# Changing a minibinder against an Acidilobus PAD1/JAB1 protease

The target is a putative metal-dependent protease of the PAD1/JAB1 superfamily, from Acidilobus.

Target sequence, possibly a single domain: MKACEPLRLSRSLLEALSREASASGHEVVGFLLGVGCRALVVFPMENVASSSVEFLANPLDVVAAHNLAEALGLELIALYHSHPFGPAAPSSKDVEGMKWWPMTWLIVSAQGARAWRLAEGKAVEVPIELVA

Starting binder: MDFEDMTKEERKKLLDKIKKAIEELLEELAKEYKGDDDAYKRIKKRFDKILKNLLIALADIEDDPDSDEN

Predicted structure:
Amino acid sequence: MKACEPLRLSRSLLEALSREASASGHEVVGFLLGVGCRALVVFPMENVASSSVEFLANPLDVVAAHNLAEALGLELIALYHSHPFGPAAPSSKDVEGMKWWPMTWLIVSAQGARAWRLAEGKAVEVPIELVA
Amino acid sequence: MDFEDMTKEERKKLLDKIKKAIEELLEELAKEYKGDDDAYKRIKKRFDKILKNLLIALADIEDDPDSDEN
């Protein structure tokens, strides 16, 4: 498991994610690209699923995220998505998704953001460290 | 070296290098597509958002209290 713990990102990047989630009115999804466990680049993707409890990123966006990471010498270090009407905690669908995307997941809600990883079949919270 | 171990100046340089690389990729895409191509517009819109967030991150580094130490 190469899930980042802690997940490090700037307060401004976290605020930008929160603004994107609020502006969309629907679930947003994307990758955080970075070095080690520090997120540097927010890569927004199209969510082609119809509900907030289901992750289904546009496959072309996933390929583009990997290509950009390679071009920049960065890694995909976290997946983020929003829960517009729920807590910053993974649903059962999110836990299923973590089996396919075994990385740190950042979940953004109206109340804030929390990070998670999969450990022995269940979600475990990961500390977020706000850095400059 | 981890980002957390970098000096303020090294962090600025890395983010600026990332920004310039993305700008170069956008220039290359502009040569290959016409401005009204739907795929190009979608890619450009995404990269513009990425660049906006990088500029915010660069501004945060400059406003960091540690910036007064030079």
């Amino acid at each position: 498991m190469k899930a980042c713990e802690p997940l490090r990102l700037s307060r401004s990047l976290l605020e930008a994610l929160s603004r994107e989630a609020s502006a969309s009115g629907h679930e947003v999804v994307g990758f955080l690209l970075g070095v080690g466990c520090r997120a540097l680049v927010v890569f927004p993707m199209e969510n082609v699923a119809s509900s907030s409890v289901e992750f289904l990123a546009n496959p072309l966006d996933v390929v583009a995220a990997h290509n950009l990471a390679e071009a920049l010498g960065l890694e995909l270090i976290a997946l983020y998505h929003s829960h517009p009407f729920g807590p910053a905690a993974p649903s059962s669908k999110d836990v299923e998704g973590m089996k396919w995307w075994p990385m740190t997941w950042l979940i953004v809600s109206a109340q804030g953001a929390r990070a998670w990883r999969l450990a022995e079949g269940k979600a475990v919270e990961v500390p977020i460290e706000l850095v400059a | 070296m981890d980002f957390e171990d970098m000096t303020k100046e090294e962090r600025k340089k890395l983010l600026d290098k990332i920004k310039k690389a993305i700008e170069e990729l956008l220039e290359e895409l502009a040569k290959e597509y016409k401005g009204d191509d739907d795929a190009y517009k979608r890619i450009k819109k995404r990269f513009d958002k990425i660049l906006k967030n990088l500029l915010i991150a660069l501004a945060d580094i400059e406003d960091d209290p540690d910036s007064d130490e030079n």

Every structure and every effect on binding described here is computed rather than measured.

## Step 1: K17E

Lys17, in the binder's first helix, makes no lasting contact with the target. How would you characterise the predicted effect of K17E on binding?

Prediction: Favourable; binding improves. Glu17 also stays clear of the target, although the binder's Glu4 now rests against target Arg38. The charge reversal may act indirectly, but the contacts give no clear explanation. This variant becomes the current lead.

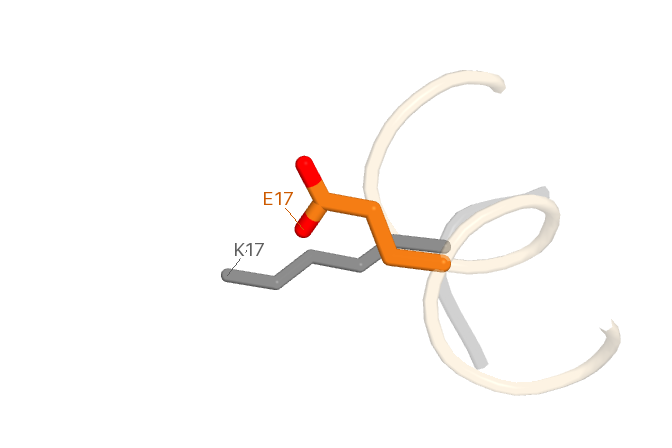
K17E has no target residue near enough to draw; in the close-ups, the old side chain is gray, the new one orange and target residues blue. The close-ups each come from a single predicted structure, whose polar contacts are dashed; the text follows the consensus of the predictions, so the two can differ.

## Step 2: I50V

Ile50, in the binder's second helix, sits against target Phe43 and Pro44. Is I50V expected to be an improvement over the current lead?

Prediction: No, it is a step backward. The variant cannot be placed reliably on the target. Valine is one carbon shorter and may lack the reach to cover this hydrophobic patch. Ile50 stays.

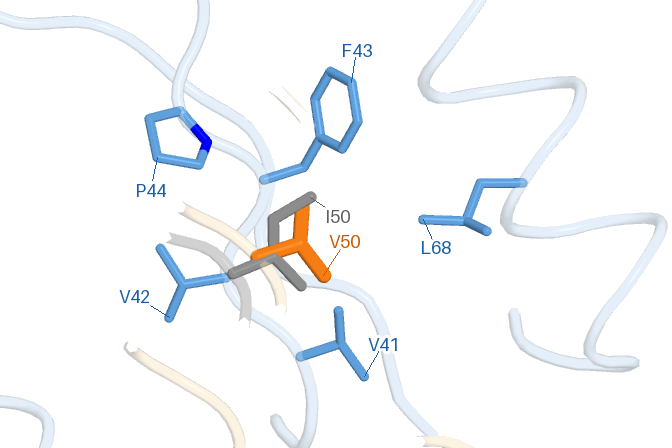
I50V, with target Val41 to Pro44 and Leu68.

## Step 3: D60N

The binder's Asp60, in the second helix, hydrogen-bonds to target Ser10 and Ser12. True or false: D60N would boost predicted affinity.

Prediction: False; affinity drops sharply. No dependable binding position emerges. Asparagine is similar in size but uncharged, so the serine hydroxyls probably favour the stronger hydrogen-bond acceptance of a carboxylate. Asp60 is retained.

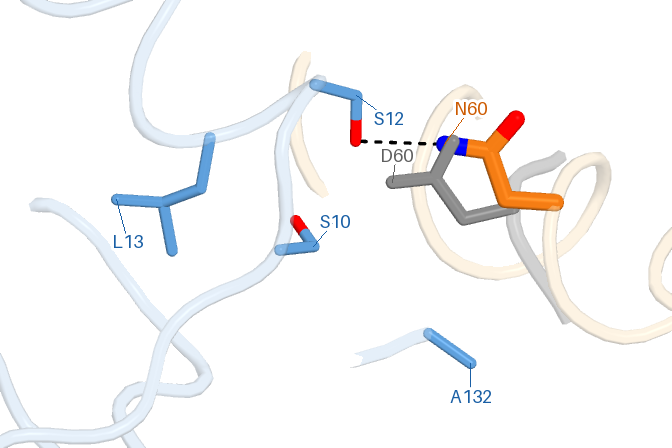
D60N, with target Ser10, Ser12, Leu13 and Ala132.

## Step 4: R46E

From the second helix, the binder's Arg46 lies against target Phe43 and Pro44, hydrogen-bonds to the Pro44 backbone and forms a salt bridge with target Asp61. Is R46E modelled as a weaker or stronger partner?

Prediction: Much weaker, it appears. Its placement on the target becomes uncertain. Glutamate would bring a negative charge close to target Asp61, and repulsion is a likely cause. The change is dropped.

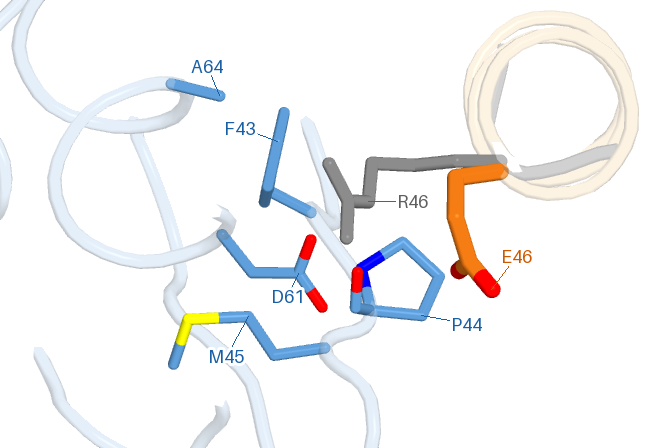
R46E, with target Phe43, Pro44, Met45, Asp61 and Ala64.

## Step 5: L54A

Leu54, in the binder's second helix, only grazes target Leu40 and Val41. After L54A, how well is the binder expected to bind?

Prediction: Probably far less well than before. No reliable complex is obtained. Such light contact hardly explains the loss; leucine may also fill space between the binder's helices and hold them in shape. Leu54 remains.

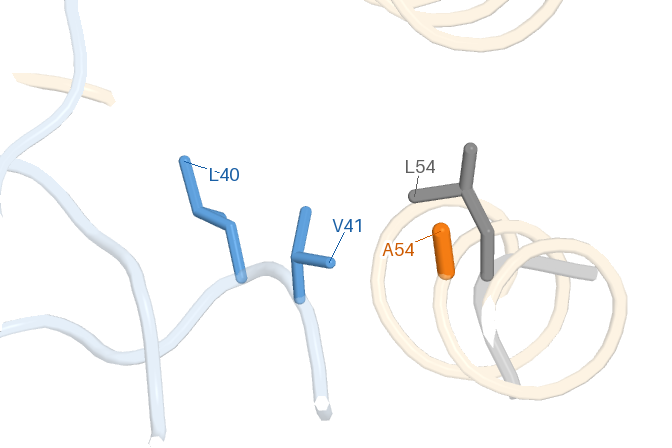
L54A, with target Leu40 and Val41.

## Step 6: A57V

Ala57, in the binder's second helix, has no consistent contact with the target. What is the predicted effect of A57V on binding?

Prediction: Strongly favourable; binding improves greatly. Val57 reaches target Leu13, and its extra methyl groups probably fill a hydrophobic gap that alanine leaves open. The gain comes even though the binder's Glu4 stops resting against target Arg38 and the binder's Arg11 moves near that like charge. The current lead now carries K17E and A57V.

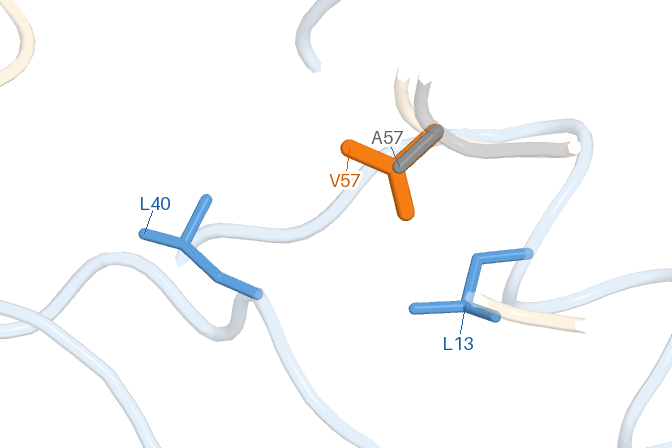
A57V, with target Leu13 and Leu40.

## Step 7: N53R

The binder's Asn53, in the second helix, nestles against target Leu13 and Val42. Is N53R predicted to improve on the current lead?

Prediction: No, it is a large step backward. The variant finds no trustworthy position on the target. A long, charged arginine probably cannot fit the snug, nonpolar site that accommodates asparagine. Asn53 is kept.

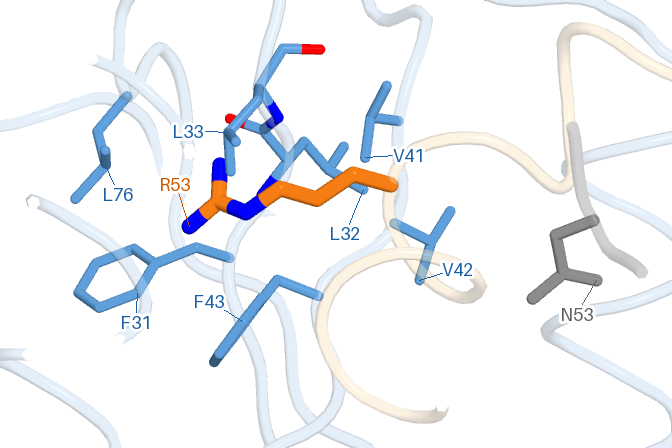
N53R laid onto the earlier design's pose, with target Phe31 to Leu33, Val41 to Phe43 and Leu76.

## Step 8: F47Y

Phe47, in the binder's second helix, does not steadily touch the target. True or false: F47Y would raise computed affinity.

Prediction: False; affinity stays about level. Tyr47 just brushes target Leu68. The added hydroxyl seems to have room but no useful polar partner. The current lead is unchanged.

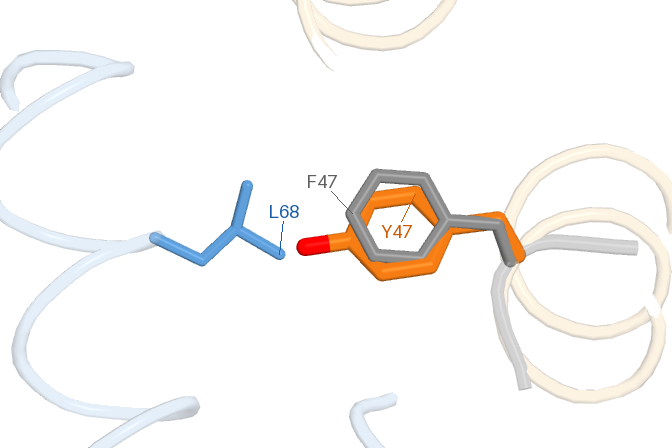
F47Y, with target Leu68.

## Step 9: I61V

The binder's Ile61, late in the second helix, makes glancing contact with target Ala132. Is I61V expected to be a weaker or stronger partner?

Prediction: Apparently neither. Val61 loses that contact, which presumably contributes little. Elsewhere, the binder's Arg11 is no longer close to target Arg38, and the binder's Asp60 loses a hydrogen bond to the backbone of target Ser12. The change is not adopted.

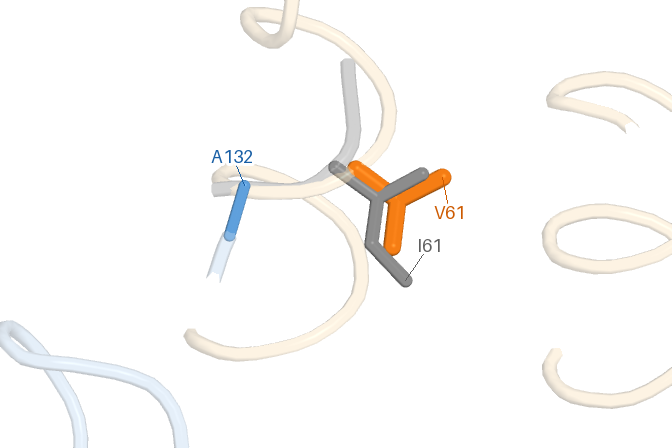
I61V, with target Ala132.

## Step 10: R46L

The binder's Arg46 still touches target Phe43 and Pro44, with its backbone hydrogen bond and its salt bridge to target Asp61 intact. After R46L, how well should the binder bind in the model?

Prediction: Probably about as well as before. Leu46 covers Phe43 and Pro44 but makes neither polar link, and the binder's Ile50 slips off Pro44. Hydrophobic contact seems sufficient here, suggesting that R46E suffers from more than a missing salt bridge. Arg46 stays in the current lead.

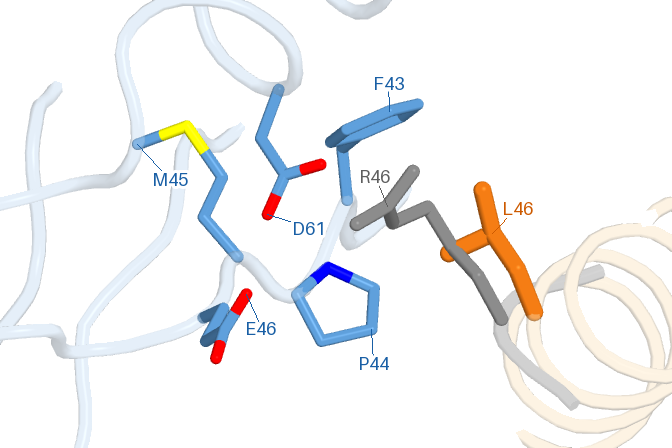
R46L, with target Phe43 to Glu46 and Asp61.

## Step 11: R46K

Lysine now replaces the binder's Arg46, which spans target Phe43, Pro44 and Asp61. How would you characterise the computed effect of R46K?

Prediction: Neutral; binding is essentially unaltered. Lys46 reproduces the nonpolar contacts, the hydrogen bond and the salt bridge, as suits another long, positive side chain. The binder's Asp60 loses its bond to the target Ser12 backbone, at no apparent cost. The change is not carried forward.

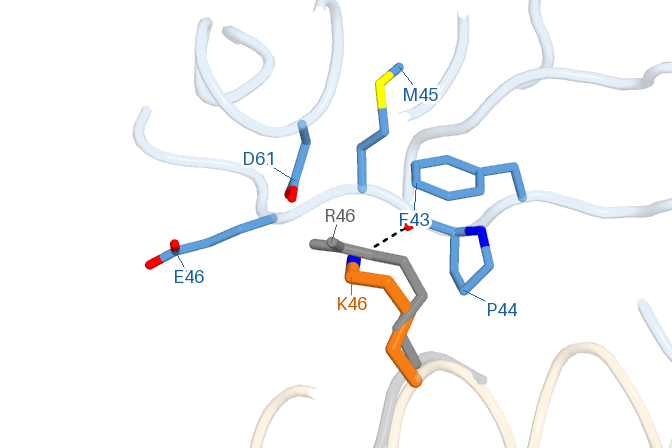
R46K, with target Phe43 to Glu46 and Asp61.

## Step 12: R46Y

Tyrosine puts an aromatic ring where the binder's Arg46 meets target Phe43, Pro44 and Asp61. Is R46Y a predicted improvement over the current lead?

Prediction: No, it is a setback. Tyr46 touches only Pro44, and the bond from the binder's Asp60 to the target Ser12 backbone is lost. Leucine manages without arginine's polar links but keeps Phe43, so the likelier problem is a rigid ring that fails to settle against Phe43. Arg46 is retained.

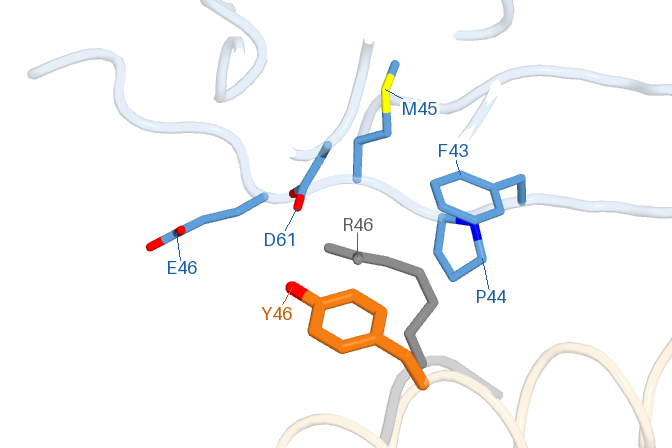
R46Y, with target Phe43 to Glu46 and Asp61.

## Step 13: F3L

Phe3, in the binder's N-terminal loop, leans on target Arg38 and Leu40. True or false: F3L would increase modelled affinity.

Prediction: False; affinity falls steeply. Leu3 still touches both residues and adds target Val35, so the contacts alone do not explain the result. A broad, flat ring may fit against arginine and leucine better than a branched chain does. Phe3 stays.

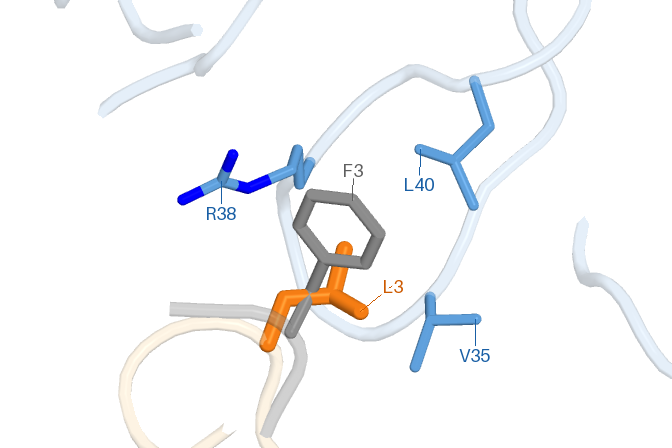
F3L, with target Val35, Arg38 and Leu40.

## Step 14: F3H

Histidine offers a different ring where the binder's Phe3 meets target Arg38 and Leu40. Is F3H predicted to be a weaker or stronger partner?

Prediction: Considerably weaker, it appears. His3 makes no lasting target contact. The binder's Glu4 loses its contact with target Arg8 and its salt bridge to Arg38, while the binder's Arg11 comes to rest against Arg38. Together with F3L, this suggests that anchoring the loop takes a side chain both aromatic and hydrophobic. The change is discarded.

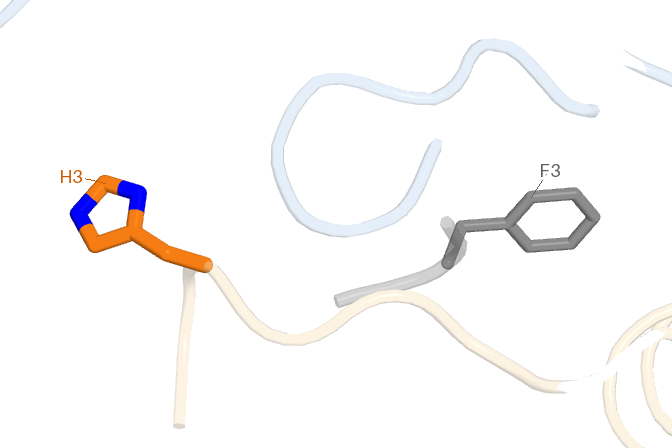
F3H, with the old binder laid onto the new pose and no target residue near enough to draw.

## Step 15: I18A

Ile18, in the binder's first helix, contacts target Leu72 and Leu74. After I18A, what binding would you expect?

Prediction: Probably much the same as before. Ala18 keeps Leu72 but not Leu74, and the binder's Asp60 again loses its bond to the target Ser12 backbone. Bulk seems dispensable here, perhaps because the binder's Ile22 also covers Leu72. The current lead keeps Ile18.

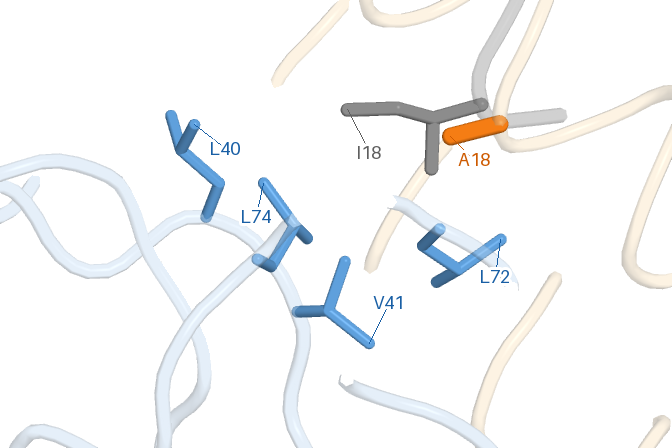
I18A, with target Leu40, Val41, Leu72 and Leu74.

## Step 16: I50M

The binder's Ile50 rests on target Phe43 and Pro44 from the second helix. What effect is I50M predicted to have on binding?

Prediction: Neutral; binding is about the same. Met50 holds Phe43 and trades Pro44 for target Leu68. Unlike valine, flexible methionine seems long enough to fill the site. With no gain, Ile50 remains.

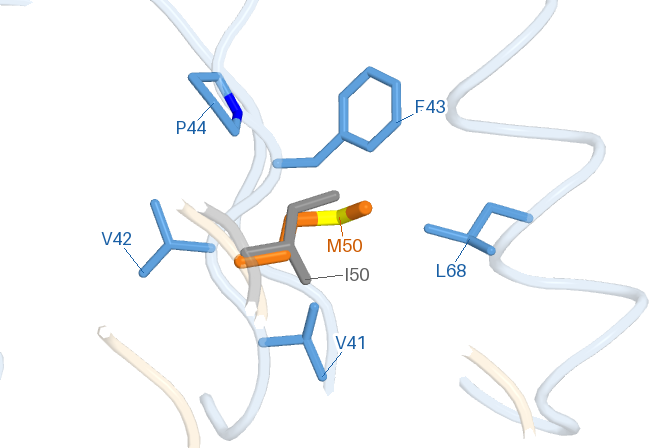
I50M, with target Val41 to Pro44 and Leu68.

## Step 17: L15F

Leu15, in the binder's first helix, sits against target Leu40. Is L15F expected to improve on the current lead?

Prediction: No, it is a major step backward. Phe15 still touches Leu40. The binder's Asp60 loses its bond to the target Ser12 backbone, but that also happens in neutral variants, so the contacts leave the drop unexplained. The larger ring may crowd the site. Leu15 is kept.

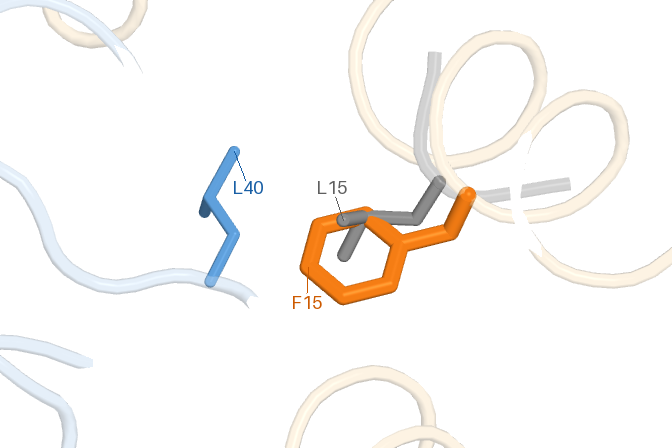
L15F, with target Leu40.

## What this target wants from a binder

The best design carries K17E and A57V and is predicted to bind far better than the starting binder, with a confidently modelled interface.

Final binder: MDFEDMTKEERKKLLDEIKKAIEELLEELAKEYKGDDDAYKRIKKRFDKILKNLLIVLADIEDDPDSDEN

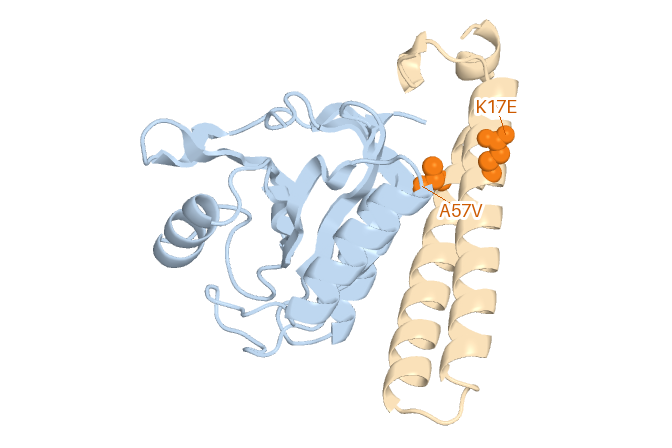
The final complex, with the target pale blue, the binder pale orange and the side chains that differ from the start as orange spheres.

The predictions favour a largely hydrophobic interface carried by the binder's second helix. They prefer valine to alanine at position 57, against target Leu13, and a compact residue such as asparagine at 53. Position 50 suits a hydrophobic side chain long enough to cover target Phe43, either isoleucine or methionine. Position 46 accepts arginine, lysine or leucine, all of which lie against target Phe43 and Pro44. Position 60 calls for aspartate facing target Ser10 and Ser12, and 54 for leucine despite its light contact.

Nearer the binder's N-terminus, the predictions favour phenylalanine at 3, against target Arg38 and Leu40, leucine at 15, and glutamate over lysine at 17, away from the target. Positions 18, 47 and 61 tolerate the changes tried.

They argue against glutamate or tyrosine at 46, shrinking 50 or 54, arginine at 53, removing the charge at 60, an aromatic ring at 15, and leucine or histidine at 3.